Mutating a minibinder against a DUF3775 domain-containing protein

The target was a DUF3775 domain-containing protein from Rhodobacterales.

Target sequence: MTELAIPPHALRRMIEQLRTLSVADTPSEDAGHDMRRGELQAEIEALDRDQQHELVALLWLGRGDFTDDEWEDAVALARERHVGPCFDYVMSHPMAADELAAGLEEIGHDDVLSDVSR

Starting binder: MKLSLKEKLKIVYKKRHEVYKKIAKELGVKSDIRGDVLYYKGIKNLKEFLEYQEGKKPKNEKLLKKYYEYEKEIKKLEKERLEEIKRLKKQ

The predicted pose of the binder on its target:
Amino acid sequence: MTELAIPPHALRRMIEQLRTLSVADTPSEDAGHDMRRGELQAEIEALDRDQQHELVALLWLGRGDFTDDEWEDAVALARERHVGPCFDYVMSHPMAADELAAGLEEIGHDDVLSDVSR
Amino acid sequence: MKLSLKEKLKIVYKKRHEVYKKIAKELGVKSDIRGDVLYYKGIKNLKEFLEYQEGKKPKNEKLLKKYYEYEKEIKKLEKERLEEIKRLKKQ
């Protein structure tokens, strides 16, 4: 089991926020959408750099770019190649919630996922 | 025996990634595929990657065709998955 610097509850919360943002499409949610987007941005920006590199590595595992035995390599690469804002990178992935969830499953953190893995 | 939409997406993402690696290798570029060079240079997709390579294309045009076939399949599955998430959140 891989130890994560990102707290499990923060990952669960971020996955829930990403799912909500990905399916919001009603006019009555426009102001709510901006507020929820800003909340997610603040959450990601509160992560230190090591935690942001873990977040990116989880996305890569969830997409299949790395296998679970390459976790340390993925994190090291995220650190080496970190150029732009982590939030912008995460939001560029339409399926980020699923990707983070899949990445967590691959490294043995299924327990973080509870209801968000659906 | 049915694959979920999430499982289908994971499979096709992996297939697209393998084709991307072959494209990068044929172009002779550093195929830092584990971090996906596309993002770290502000490059978000294959089209922008090829523009970054000054418009070069791989000689094996089948690789490009295959990549875009997977892209099309991924877009379809992503749309279906988003509709599935909507139905689940209404409960």

All structures and binding changes here were predicted by computer, not measured at the bench.

The first mutant changed the binder's Tyr13 to Arg, Asp32 to Glu and Ile33 to Ala. Tyr13, in helix 1, had rested on the target's Arg63. In the loop, Asp32 had touched the target's Leu77 and paired with its Arg81, while Ile33 had no lasting partner. Predicted binding was tighter, and this became the parent. Arg13 stayed against Arg63 and added a hydrogen bond to the target's Gly62 backbone and a salt bridge to its Glu99. Ala33 met the target's Phe66, while Glu32 lost contact. Arginine's added polar contacts probably helped, though it was not tested alone.

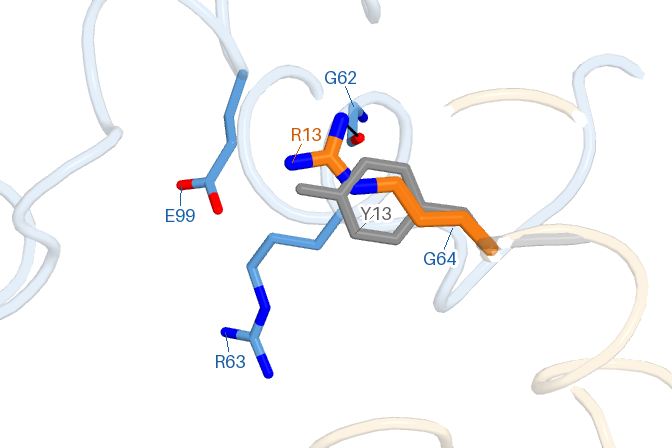
Tyr13 to Arg near the target's Gly62, Arg63 and Glu99, with the old side chain gray, the new one orange and target residues blue. The close-ups each come from a single predicted structure, whose polar contacts are dashed; the description keeps to bonds found in a majority of the models.

Next came Gly35 to Tyr and Tyr39 to Phe in the loop. Gly35 had grazed the target's Asp65, and Tyr39 had nestled among its Trp60, Arg81, His82, Tyr89 and their neighbors. The pair seemed not to matter for predicted binding, so the parent stayed. Tyr35 leaned on Asp65 while Phe39 kept only His82 and Tyr89, so gain and loss may have cancelled.

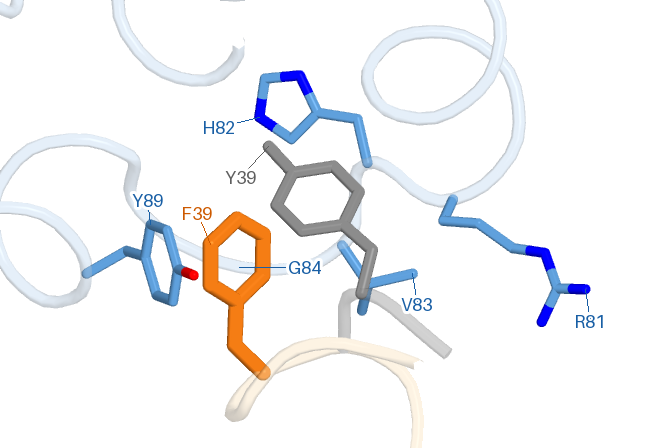
Tyr39 to Phe beside the target's Arg81, His82 and Tyr89.

Gly35 to Tyr was then combined with Ser31 to Asn in the loop and Glu54 to Tyr in helix 2. Neither Ser31 nor Glu54 had held on to the target. The computed effect was favorable, and all three were carried forward. Asn31 lay against the target's Phe66 and hydrogen-bonded to its Glu70. The binder's His17 also reached Glu70, and its Lys30 paired with the target's Glu80. The new tyrosines made little or no contact, so I suspect the polar network around Asn31 mattered more.

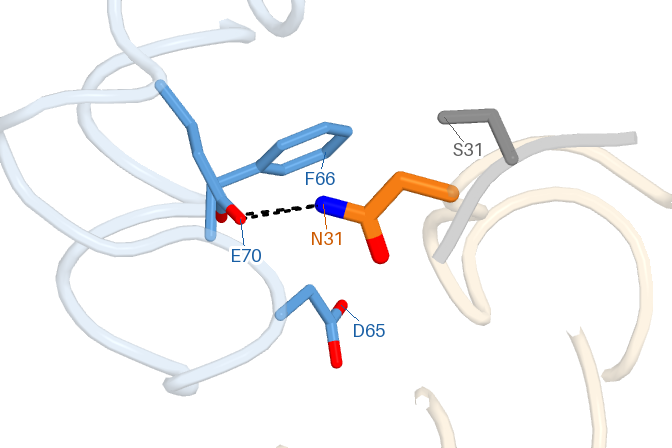
Ser31 to Asn with the target's Asp65, Phe66 and Glu70.

Another mutant carried Lys10 to Glu in helix 1, with Arg81 to Gln and Leu88 to Arg in helix 3. Lys10 had formed a salt bridge with the target's Glu106, and Leu88 had brushed its Arg118. The binder's Arg81 had lain across the target's Met95 and paired with its Asp98, despite the like charge of its Arg19 nearby. Predicted recognition deteriorated sharply, and the parent was kept. No reliable complex emerged, but removing positive partners for both acids was a plausible cause.

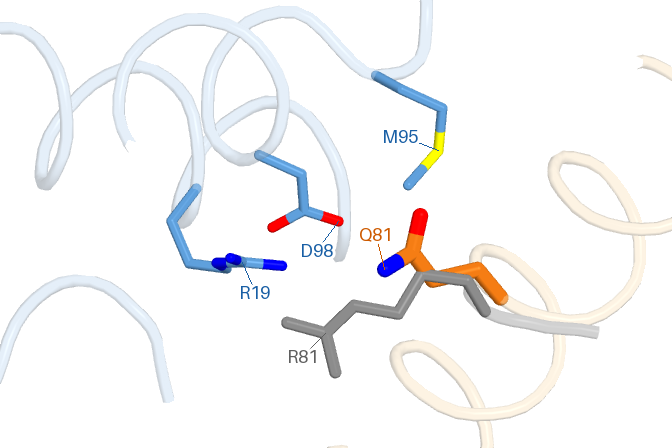
The binder's Arg81 to Gln near the target's Arg19, Met95 and Asp98.

In the loop, Arg34 to Pro was tried with Asp36 to Tyr. Arg34 had held the target's Asp65 by a salt bridge and a backbone hydrogen bond, close to its Arg63, while Asp36 had been unengaged. This neither helped nor hurt modelled binding and was not adopted. Pro34 only skimmed Asp65, but Tyr36 settled among the target's Trp60, Arg81, His82, Val83 and Tyr89, perhaps repaying the lost bonds.

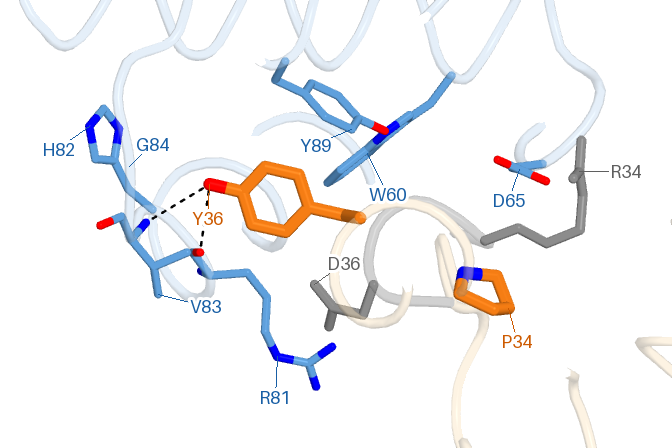
Asp36 to Tyr and Arg34 to Pro around the target's Trp60, Asp65, His82 and Tyr89.

The binder's Tyr40 to Arg was paired with Arg81 to Glu. Tyr40, in the loop, had only grazed the target's Val83, whereas Arg81 had engaged its Met95 and Asp98. The mutant was predicted to bind far less tightly and was dropped. Arg40 found no partner. Glu81 still touched Met95 but now faced Asp98 with the same charge, so an attraction had probably become a repulsion.

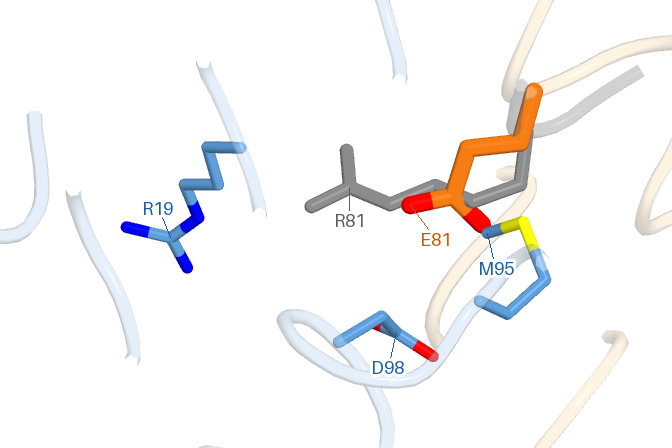
The binder's Arg81 to Glu beside the target's Arg19, Met95 and Asp98.

Then came Arg16 to Leu, Tyr39 to Glu and Ile85 to Trp. Arg16, in helix 1, had bonded to the target's Arg63 backbone and paired with its Asp65. Tyr39 by now only brushed the target's Val83 and Tyr89, as Ile85 in helix 3 did its Arg19 and Asp98. The set seemed to hurt predicted binding, and the parent remained. Leu16 and Glu39 lost contact, while Trp85 rested on Arg19. That added packing apparently could not replace polar bonds that leucine cannot make.

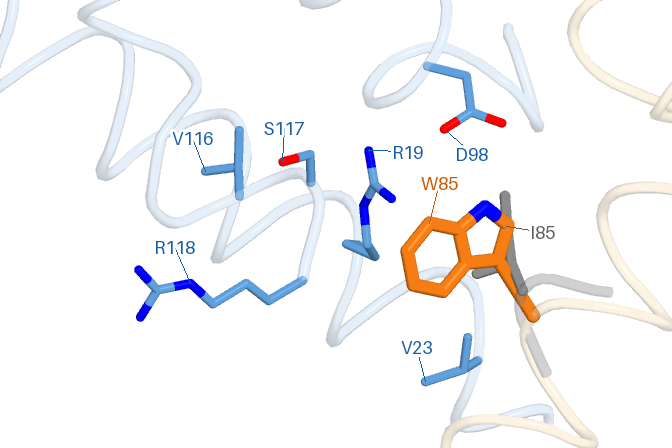
Ile85 to Trp near the target's Arg19, Val23 and Asp98.

The following mutant had Tyr35 to Asn and Glu78 to Gln. Tyr35 had no steady partner, and Glu78, in helix 3, had sat on the target's Met95 near the like charge of its Glu99. The computed effect was essentially null, leaving the parent in place. Asn35 hydrogen-bonded to the target's Asp65, but the binder's His17 stopped packing there. Gln78 removed the charge conflict but loosened from Met95. Each may have been an even trade.

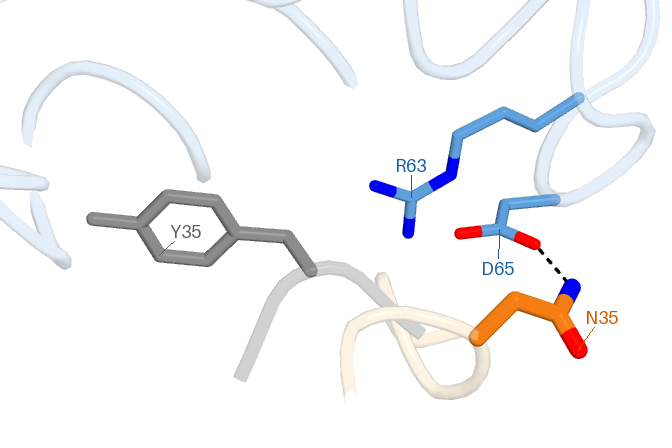
Tyr35 to Asn next to the target's Arg63 and Asp65.

Lys6 to Ala, Asn31 to Arg and Lys89 to Leu were made together. Lys6, in helix 1, had lightly touched the target's Asp98, Glu105 and Arg118. Asn31 had engaged its Phe66 and Glu70, and Lys89, in helix 3, its Val23. Predicted recognition deteriorated, so none was kept. Ala6 lost contact and Leu89 stayed on Val23. Arg31 formed salt bridges with the target's Glu70 and Asp73, but the binder's His17 and Lys21 lost their bonds to Glu70, and its Lys30 let go of the target's Glu80. The long arginine may have displaced a better network.

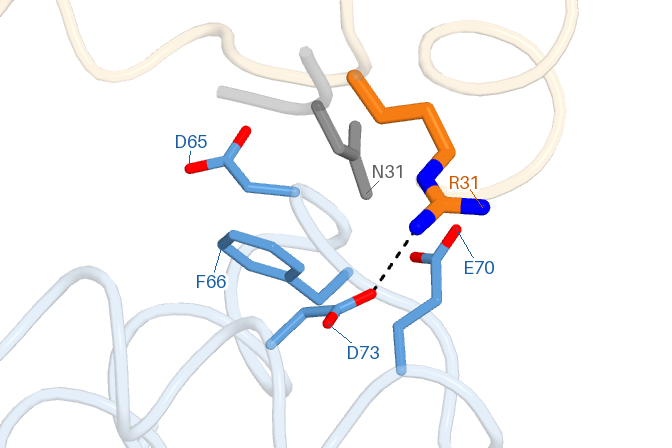
Asn31 to Arg among the target's Phe66, Glu70 and Asp73.

Next were Lys10 to Arg, Asp36 to Gln and Tyr39 to Asn. Lys10 had paired with the target's Glu106, Asp36 had been free, and Tyr39 had skirted its Val83 and Tyr89. These neither helped nor hurt modelled binding, and the parent stood. Arg10 preserved the salt bridge, suggesting that either positive residue served. Gln36 made only glancing contacts, and Asn39 lay on Val83.

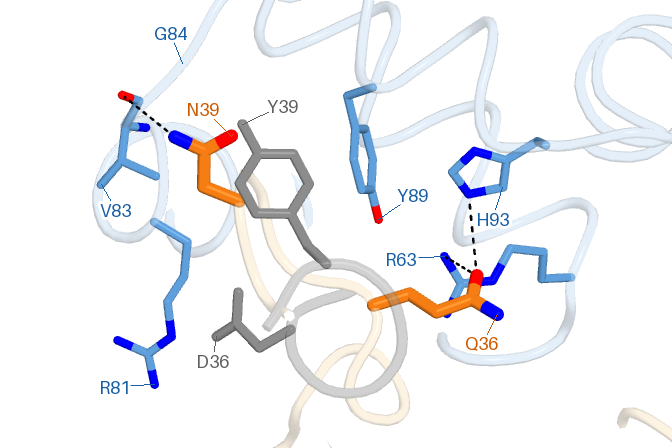
Asp36 to Gln and Tyr39 to Asn near the target's Arg63, Val83 and Tyr89.

Arg16 to Leu returned, with Lys30 to Asp and Arg81 to Lys. These binder residues had formed salt bridges with the target's Asp65, Glu80 and Asp98, respectively. Predicted binding was much weaker, and the mutant was discarded. The model could not place it with confidence. Leu16 removed a positive charge and Asp30 reversed one, so I could not tell whether lysine alone would have served at position 81.

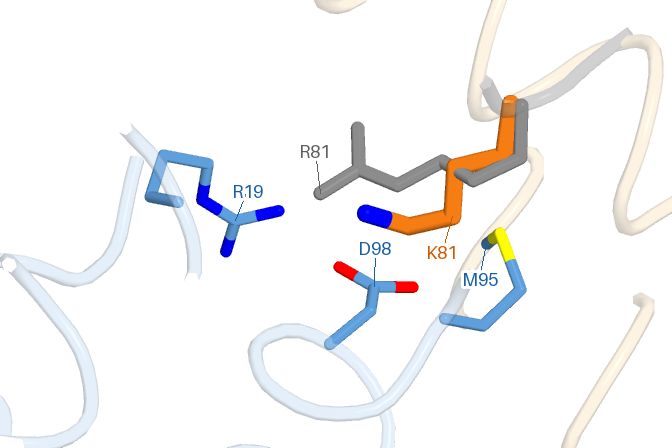
The binder's Arg81 to Lys with the target's Arg19, Met95 and Asp98.

Another combination was Asp36 to Ser, Tyr40 to Trp and Leu82 to Asp. Asp36 had no regular contact, Tyr40 had grazed the target's Val83, and Leu82, in helix 3, had packed against its Met95. The trio seemed to hurt predicted binding badly, and the parent was retained. There was no trustworthy complex to inspect. Aspartate suits neither a methionine surface nor the middle of a helix, making Asp82 my main suspect.

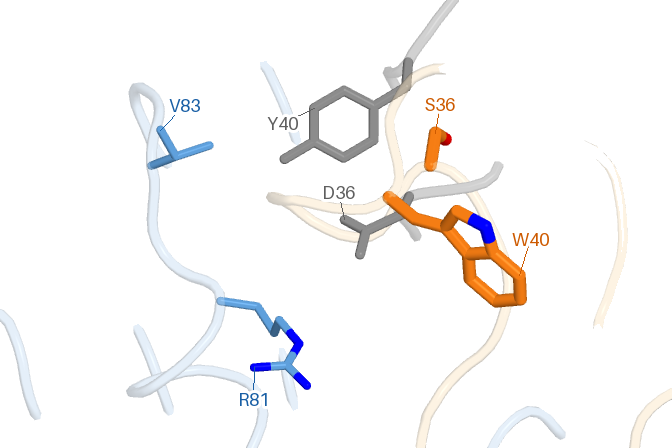
Asp36 to Ser and Tyr40 to Trp near the target's Arg81 and Val83.

His17 to Ala came with Ala33 to Trp and Gln53 to Glu. His17, in helix 1, had hydrogen-bonded to the target's Asp65 backbone and Glu70. Ala33 had touched the target's Trp60, and Gln53, in helix 2, its Arg81. The computed effect was strongly unfavorable, and the mutations were dropped. Ala17 merely brushed the target's Gly64, and Trp33 moved onto Asp65. Glu53 paired with the target's Arg81, while the binder's Glu32 lost its own bridge there. Removing the histidine's bonds probably cost most, though the bulky tryptophan may have contributed.

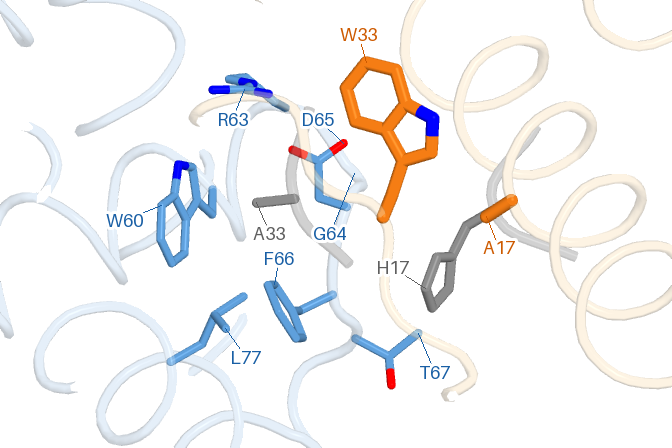
Ala33 to Trp and His17 to Ala around the target's Trp60, Gly64, Asp65 and Phe66.

Ala33 to Pro was then joined with Arg34 to Val. Ala33 had rested on the target's Trp60, and Arg34 had bonded to its Asp65 while lying near the positive Arg63. Predicted recognition improved, making this the new parent. Pro33 sat against Asp65, and Val34 fitted between the target's Trp60, Asp65 and Leu77. Compact hydrophobic packing, relief of the like-charge contact and perhaps a stiffer loop seem to have outweighed the lost salt bridge.

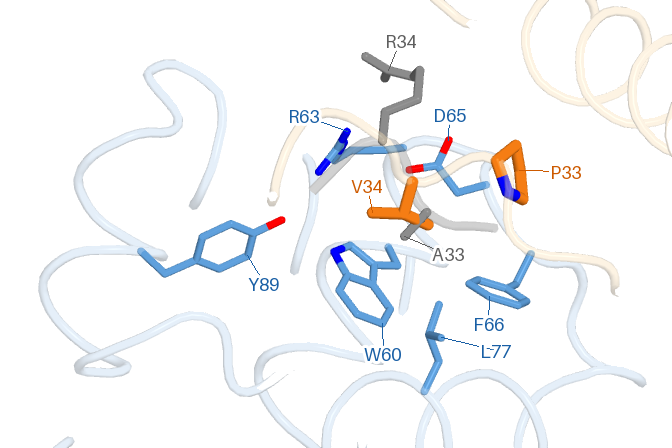
Arg34 to Val and Ala33 to Pro beside the target's Trp60, Asp65 and Leu77.

From that parent, Val34 to Pro was tried with Leu82 to Ile. Val34 had contacted the target's Trp60, Asp65 and Leu77, and Leu82 its Met95. This greatly hurt modelled binding and was not kept. Ile82 still met Met95, but Pro34 retained just a slight touch on Asp65, and the binder's Arg13 lost hold of the target's Gly62 and Gly64. Losing valine's packing was the likelier cause.

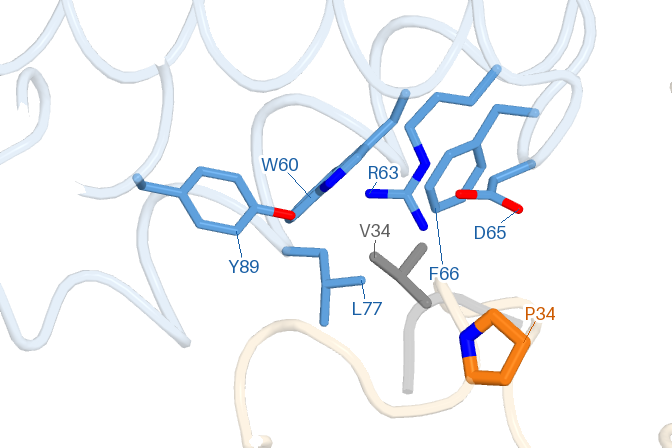
Val34 to Pro among the target's Trp60, Asp65 and Leu77.

Val34 to Pro was also combined with Asp36 to Tyr. Val34 had the same contacts, and Asp36 in this parent paired with the target's Arg63 and hydrogen-bonded to its Tyr89. The mutant was predicted to bind far less tightly, so the parent stayed. Tyr36 again packed around the target's Trp60, His82 and Tyr89, but Pro34 lost contact, and the binder's Arg13 and Arg16 lost their hydrogen bonds to the target's backbone. These same residues had been tolerated earlier, beside Ala33. Here they replaced better-engaged ones, and consecutive prolines may have strained the loop.

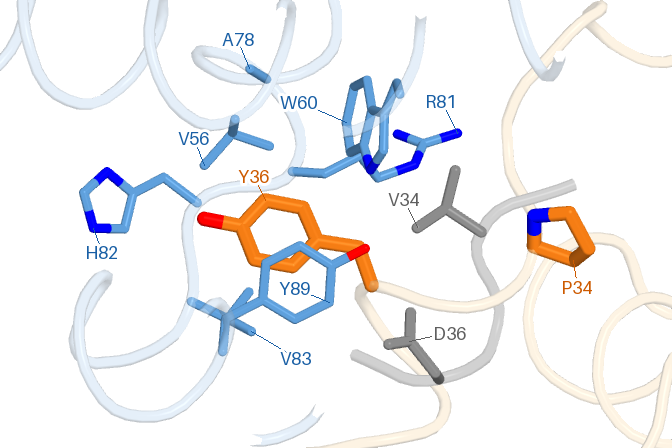
Asp36 to Tyr and Val34 to Pro near the target's Trp60, His82 and Tyr89.

The best design was therefore the parent that gained Pro33 and Val34, which also carried Arg13, Asn31, Glu32, Tyr35 and Tyr54. It had a confidently modelled interface and was predicted to bind far better than the starting binder.

Final binder: MKLSLKEKLKIVRKKRHEVYKKIAKELGVKNEPVYDVLYYKGIKNLKEFLEYQYGKKPKNEKLLKKYYEYEKEIKKLEKERLEEIKRLKKQ

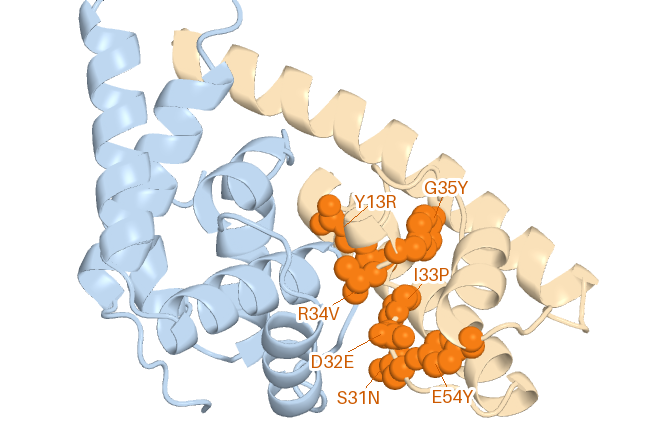
The final complex, with the target pale blue, the binder pale orange and side chains differing from the start as orange spheres.

Although no mutation was tested alone, the predictions favor a binder that meets this target's acids with positive or hydrogen-bonding side chains. In helix 1, that means Lys or Arg at 10 for the target's Glu106, Arg13 and Arg16 along its Gly62 to Asp65 stretch, and His17 and Lys21 for its Glu70. In the loop, they favor Lys30 for the target's Glu80, a small polar Asn31 for its Glu70, and compact Pro33 and Val34, with the valine against its Trp60 and Leu77. The binder's acids Glu32 and Asp36 complement the target's Arg81 and Arg63. In helix 3, the predictions favor Arg81 facing the target's Asp98 and Leu82 on its Met95; every mutant that altered either fared far worse.

The binder's positions 35 and 39 looked more forgiving. The changes to avoid appear to be acids at its positions 10, 30, 81 and 82, loss of the polar side chains at 16 and 17, long or bulky residues at 31 and 33, and a second proline directly after Pro33.